Substitutions in a minibinder for ribosome-binding factor A

The target is ribosome-binding factor A from Acidobacteriota.

Target sequence: MQGSGSRADRIADHIKDHVSQLLSFEVKDPAVGLLTVTHVKLTGDMGLAHVYYTLVGDEVERAKTARALDRATAFVRRRLAEDMNMRRAPDVRFHYDENVERQERVATLLQEIATERAEREKREQAETTPDDNTQ

Starting binder sequence: SERRERVRERLEQYREPFERNPFFARLFRRSRREVERLLDSPDFSLAALKRLRRRLVREYRDRLFSFPEDTDQEERMRMKQLTPDFLRMLLQ

Computed backbone of the complex, before any changes:
Amino acid sequence: MQGSGSRADRIADHIKDHVSQLLSFEVKDPAVGLLTVTHVKLTGDMGLAHVYYTLVGDEVERAKTARALDRATAFVRRRLAEDMNMRRAPDVRFHYDENVERQERVATLLQEIATERAEREKREQAETTPDDNTQ
Amino acid sequence: SERRERVRERLEQYREPFERNPFFARLFRRSRREVERLLDSPDFSLAALKRLRRRLVREYRDRLFSFPEDTDQEERMRMKQLTPDFLRMLLQ
């Protein structure tokens, strides 16, 4: 059972972010393509991280990406152990995410960007009375 | 026509995130024009849209890997999250 705000949830989030960075910037295989890590599920004993991803492409691109991820698995596991200071790094398994809920995650990101803009505008309006140099 | 209207509405959602980023702004504006021109074409076909998206996938992939070294990491990750979703939306 995964509790909200638990250490296991924090570790899974860190794994998601770290794997996303590794696959985006350190794995130089073009077959990784436009891969997006959507979420990570960590088993209760923390021995296995299920990394879910999606990508833009047809079945040929999906197959190429799956093979590239298989080749990168040992690298990813090693880097997780080193970078997260884990006594034993979890095994890593990649799964293509077929879930429609991904639209909701991007909708949330777009809404957060819009909210940040609205909050910035409110702060700028509130600050105009004493000092208007934040432009 | 139903796909056309849906794509137009969703394109607007991506405008600010892409246009506020100087490395993507021109590419996105051109991409939007190309998509809209194709959707409005009397010669529209799903095959033509798939070919356009395949080319856009390549262009955006190259742009994502061309980020300057001093780019804010959070912005790089935001663009990495948004770009695949934008491209996938074109064929939904």

Every structure and every verdict on binding here comes from computation rather than experiment.

Carrying Leu64Asn, the binder is predicted to be about unchanged in binding relative to the running best, here the starting design. On helix 3, leucine and asparagine alike only graze target Leu34, so there seems little to gain or lose. Leucine stays.

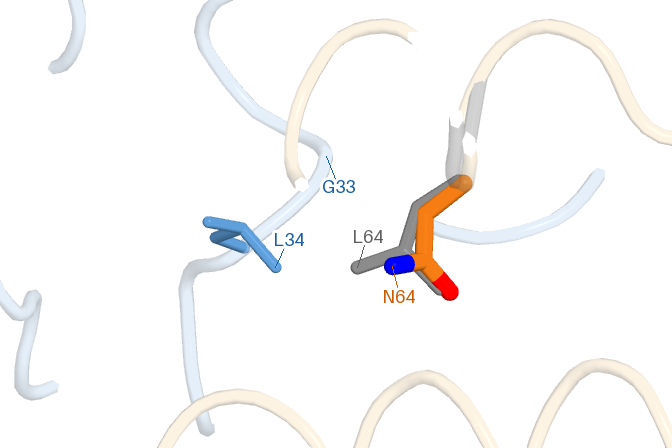
Leu64Asn beside target Gly33 and Leu34, with the old side chain gray, the new one orange and target residues blue. Here and below, any dashes link polar atoms that lie close in one sampled model; the discussion ignores those that don't recur across predictions.

Next to the running best, the Lys80His variant is predicted to bind the target far better. The lysine, on helix 4, rests against target Ser24; histidine also reaches Phe25, whose aromatic ring plausibly favors another flat ring. Binder helix 1 gains contacts with target Leu110 and Ile113, although binder Leu87 leaves target Val56. This variant becomes the running best.

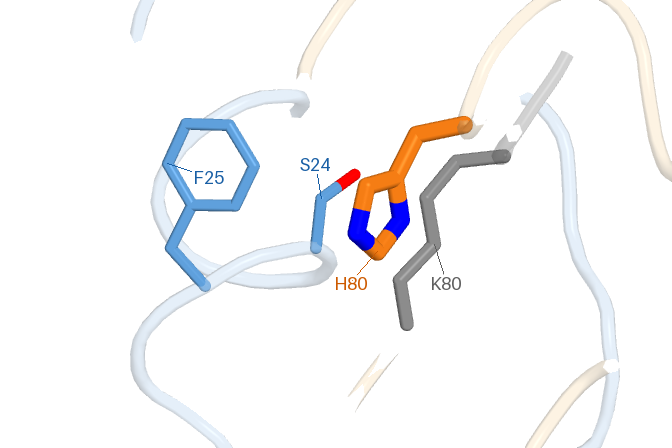
Lys80His with target Ser24 and Phe25.

The likely effect of Arg76Lys is that binding gets weaker. Both residues lie against target Phe25 from helix 4, but arginine's flat guanidinium group may cover the ring better. Contacts with target Val56, Leu109 and Leu110 also lapse, and new hydrogen bonds from binder Arg61 apparently fail to compensate. Arginine is retained.

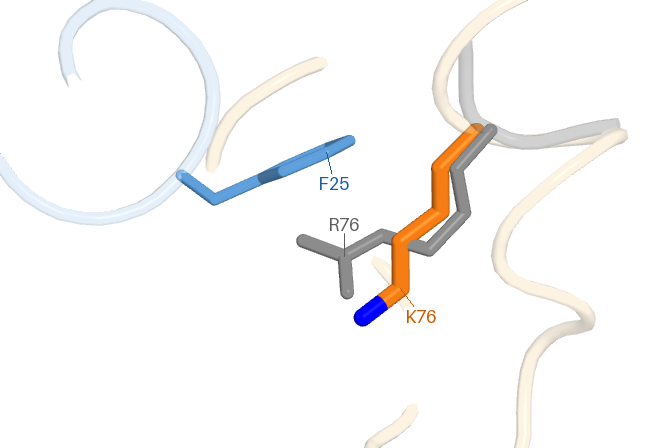
Arg76Lys with target Phe25.

In the variant combining Arg53Gln, Gln73Met and Pro84Val, the modelled bond with the target is stronger than in the running best. On helix 3, Gln53 largely gives up arginine's contact with target Val56. On helix 4, Met73 settles against target Gln21 and Phe25, and Val84 touches target Val56 as well as Leu34. The binder repositions, and its Arg61 gains hydrogen bonds to the backbone of target Val32 and Gly33. Better nonpolar coverage may explain the gain, though no substitution can be credited alone. All three are carried forward.

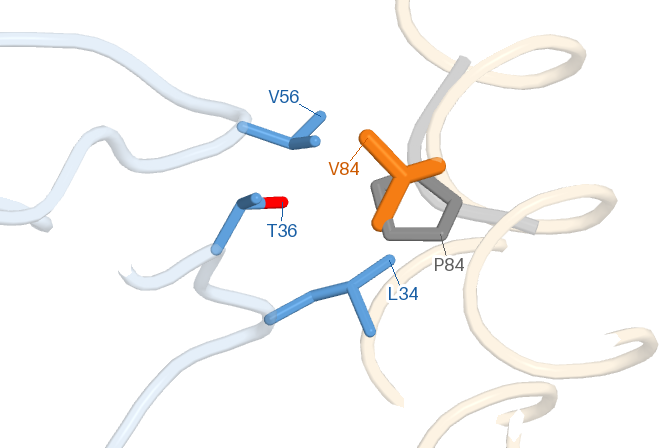
Pro84Val with target Leu34, Thr36 and Val56.

In this binder, Lys50Arg does not appreciably alter predicted binding. Arginine reaches from helix 3 to target Asp58, whereas lysine has no lasting partner, but the contact is not a salt bridge and seems to add little. Lysine stays.

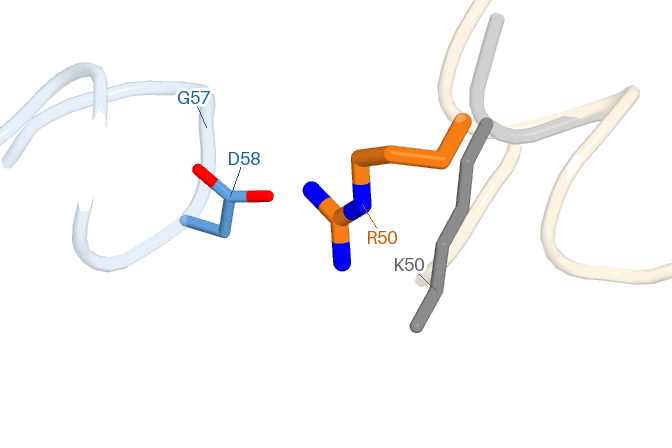
Lys50Arg with target Gly57 and Asp58.

In the Leu64Asn variant, now made on the updated binder, predicted recognition of the target is improved over the running best. Leucine only brushes target Phe25 and Leu34, whereas asparagine lies against Phe25 and hydrogen-bonds to the backbone of target Ser24. Binder Arg61 also gains contact with target Leu34. The same substitution is neutral in the starting design, so the intervening changes presumably bring the amide within reach of a partner. Asn64 is adopted.

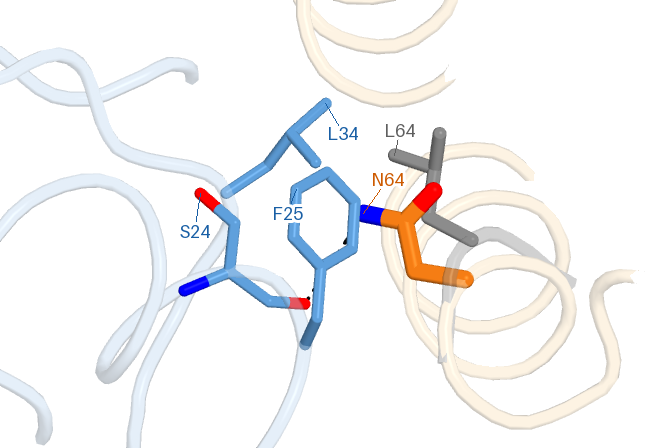
Leu64Asn with target Ser24, Phe25 and Leu34.

Carrying Phe65Leu, the binder is expected to bind about as well as the running best. The phenylalanine, on helix 3, spans target Phe25, Glu26, Val27 and Lys28; leucine keeps the ends of this stretch, which may suffice. Binder Arg61 trades its hydrogen bond to the target backbone at Gly33 for one at Ser24, while Asn64 loses its own. The substitution is not kept.

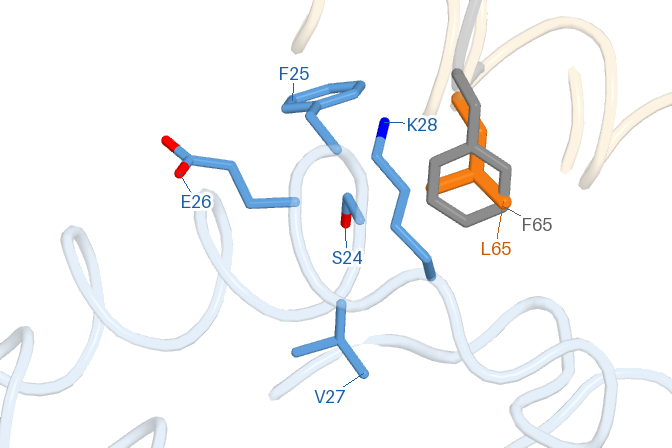
Phe65Leu with target Ser24 through Lys28.

Next to the running best, the variant with Asp62Glu, Asp70Gly and Thr83Ser is computed to bind far worse. Binder positions 62, on helix 3, and 70, in a loop, make no persistent target contact before or after. On helix 4, serine lacks threonine's methyl group and loses target Leu34. The binder shifts, parting its Asn64 from target Ser24 and Phe25 and its Arg61 from target Val27. The missing methyl or a looser loop could be responsible, and none of the substitutions is kept.

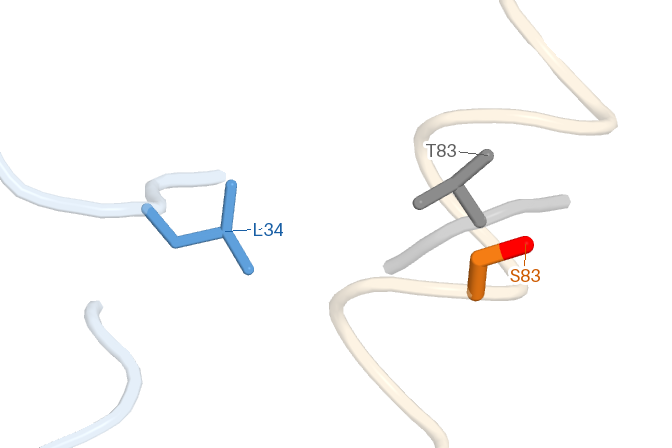
Thr83Ser with target Leu34.

The predicted effect of Phe67Ile is that binding gets much weaker. Phenylalanine reaches from a binder loop to target Phe25, while the shorter, branched isoleucine finds no partner. Hydrogen bonds to target Ser24 and Gly33 also go, but Phe65Leu tolerates losing those, which points to the ring contact as the costlier loss. Phenylalanine stays.

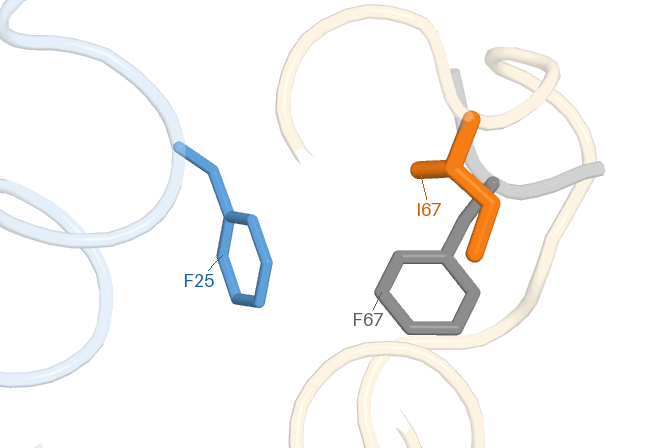
Phe67Ile with target Phe25.

In the variant with Pro17Asn, Arg61Trp and Phe65Trp, the modelled bond with the target is far weaker than in the running best. On helix 1, Asn17 loses proline's contact with target Ile113. On helix 3, Trp65 keeps phenylalanine's partners, and Trp61 lies along the target loop but forfeits arginine's hydrogen bonds to the backbone of target Val27, Asp29, Val32 and Gly33. An indole cannot match a guanidinium's array of donors, making this a plausible cause, though not an isolated one. The variant is set aside.

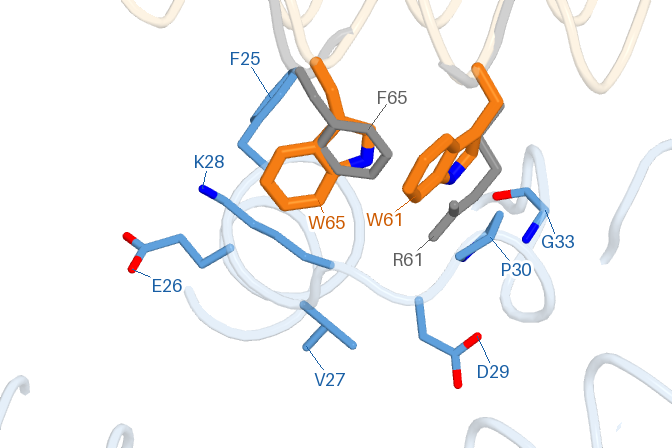
Arg61Trp and Phe65Trp with target Phe25 through Pro30 and Gly33.

In this binder, Met73Ser greatly reduces predicted binding. Methionine's long nonpolar side chain covers target Gln21 and Phe25, whereas serine scarcely reaches Gln21. The binder moves and loses hydrogen bonds to the target backbone at Ser24, Val27 and Gly33, suggesting that methionine also steadies the wider interface. Methionine is retained.

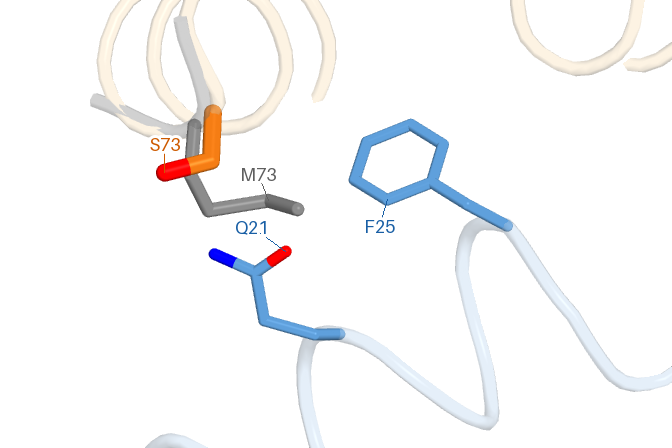
Met73Ser with target Gln21 and Phe25.

In the Arg78Lys variant, computed recognition of the target is about equal to that of the running best. A salt bridge from helix 4 to target Glu116 disappears at little apparent cost, perhaps because water solvates the separated charges well. Arginine stays.

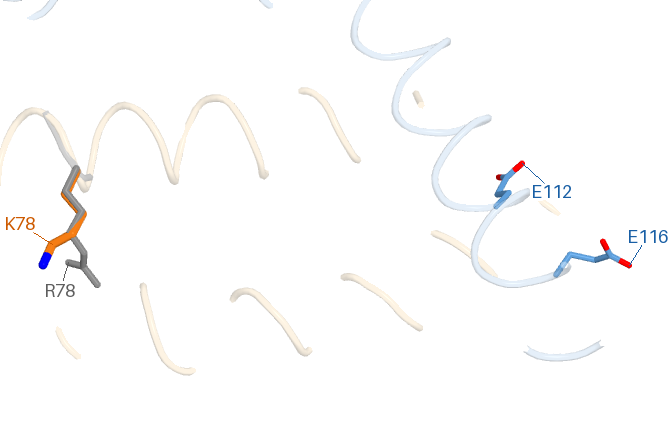
Arg78Lys with target Glu112 and Glu116.

Carrying Asp85Met, the binder is impaired in predicted binding relative to the running best. Aspartate, on helix 4, only skims target Leu109, while methionine nestles against Val106 and Leu109. However, binder Arg20 comes close to the likewise positive target Arg117, and binder Asn64 loses its hydrogen bond. These costs may outweigh the added nonpolar contact, and aspartate remains.

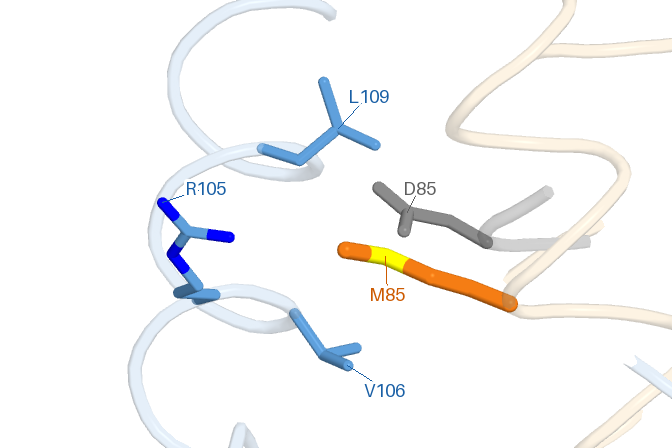
Asp85Met with target Arg105, Val106 and Leu109.

Next to the running best, the variant with Arg61Ser, Phe65Met and Gln81Asn is predicted to bind far worse. Binder Ser61 touches target Leu34 but makes none of arginine's hydrogen bonds, Met65 retains only target Lys28, and Asn81, on helix 4, loses a marginal contact with target Thr36. The binder shifts, and its Asn64 and Phe67 leave target Phe25. Losing Arg61 again accompanies a large drop, although its share is uncertain. Nothing is carried forward.

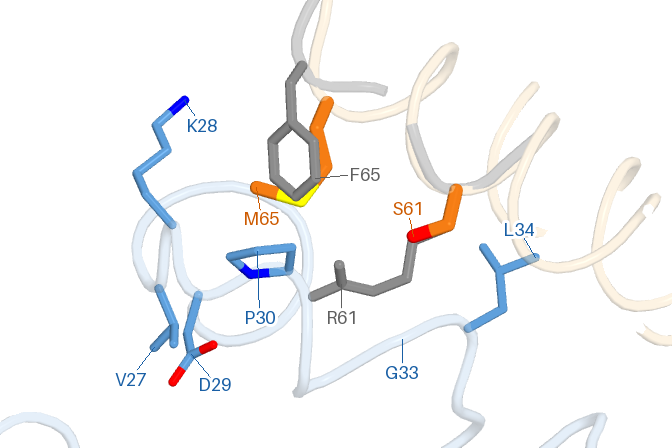
Arg61Ser and Phe65Met with target Val27 through Pro30, Gly33 and Leu34.

The expected effect of Asn64Asp, Phe65Asp and Phe67Leu together is that binding gets much weaker. All three positions lose target Phe25, and the binder moves, breaking its Arg61 hydrogen bonds to target Val27 and Asp29. Carboxylates probably suit this patch poorly, since they cannot donate hydrogen bonds to backbone carbonyls and are costly to bury against a ring. The running best stands.

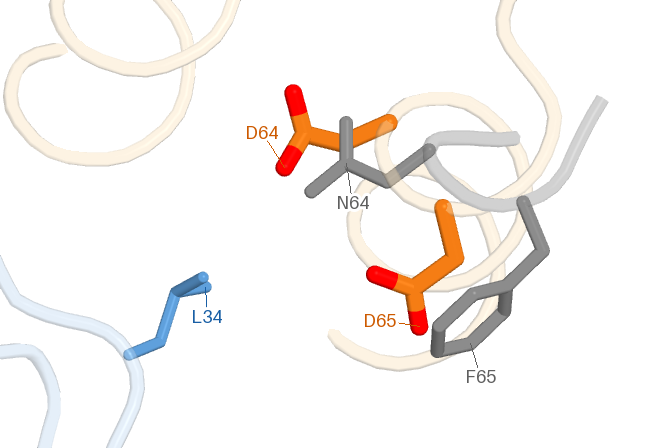
Phe65Asp and Asn64Asp with target Leu34.

In the variant with Asn64Leu, Phe67Met and Val84Ile, the computed bond with the target is far weaker than in the running best. Binder Leu64 cannot make the amide's hydrogen bond to target Ser24, neither it nor Met67 holds target Phe25, and Ile84 keeps target Val56 but loses Leu34. As the binder shifts, its His80 parts from target Leu34 and Leu35. Nonpolar character apparently cannot replace fit, and the variant is dropped.

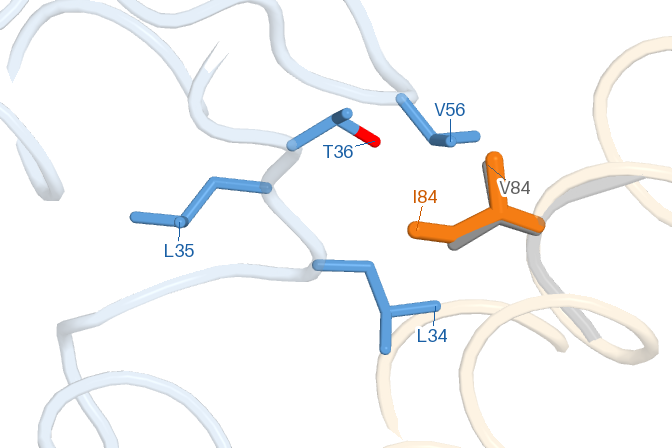
Val84Ile with target Leu34, Leu35, Thr36 and Val56.

In this binder, Gln13Glu sharply reduces predicted binding. On helix 1, only a glancing contact with target Leu110 is lost, too little to explain the result. The whole binder also moves, bringing its Glu2 near the like charge of target Glu119 and breaking hydrogen bonds to target Ser24, Val27 and Gly33. Why it moves is unclear. Glutamine stays.

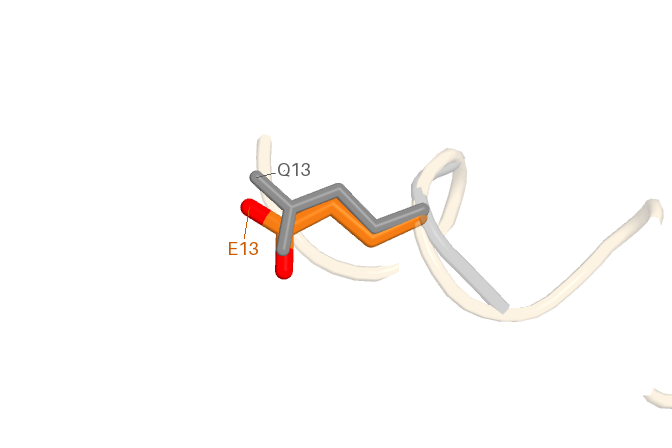
Gln13Glu, with no target residue near enough to be drawn.

The overall best design carries Arg53Gln, Leu64Asn, Gln73Met, Lys80His and Pro84Val. It is predicted to bind far better than the starting design, through a confidently modelled interface.

Final binder sequence: SERRERVRERLEQYREPFERNPFFARLFRRSRREVERLLDSPDFSLAALKRLQRRLVREYRDRNFSFPEDTDMEERMRMHQLTVDFLRMLLQ

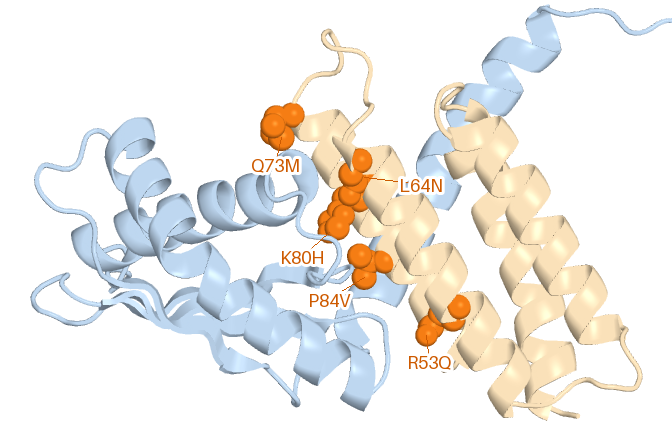
The final complex, with the target pale blue, the binder pale orange and side chains that differ from the start as orange spheres.

The predictions favor a binder that surrounds target Phe25 with rings and long side chains. Single substitutions support histidine at binder position 80, phenylalanine at 67, methionine at 73 and arginine at 76, while 65 accepts phenylalanine or leucine. They also favor hydrogen-bond donors facing the target backbone: asparagine at 64, once the other adopted substitutions are present, and arginine at 61, though the latter is replaced only in combinations. Binder Thr83 and Val84 together cover target Leu34 and Val56, likewise without being tested alone.

Peripheral exchanges of lysine and arginine at binder positions 50 and 78 matter little. The predictions disfavor shortened or acidic side chains around target Phe25, glutamate at binder position 13, methionine at 85, and changes that bring like charges together or pull binder Arg61 from the backbone of target Val27.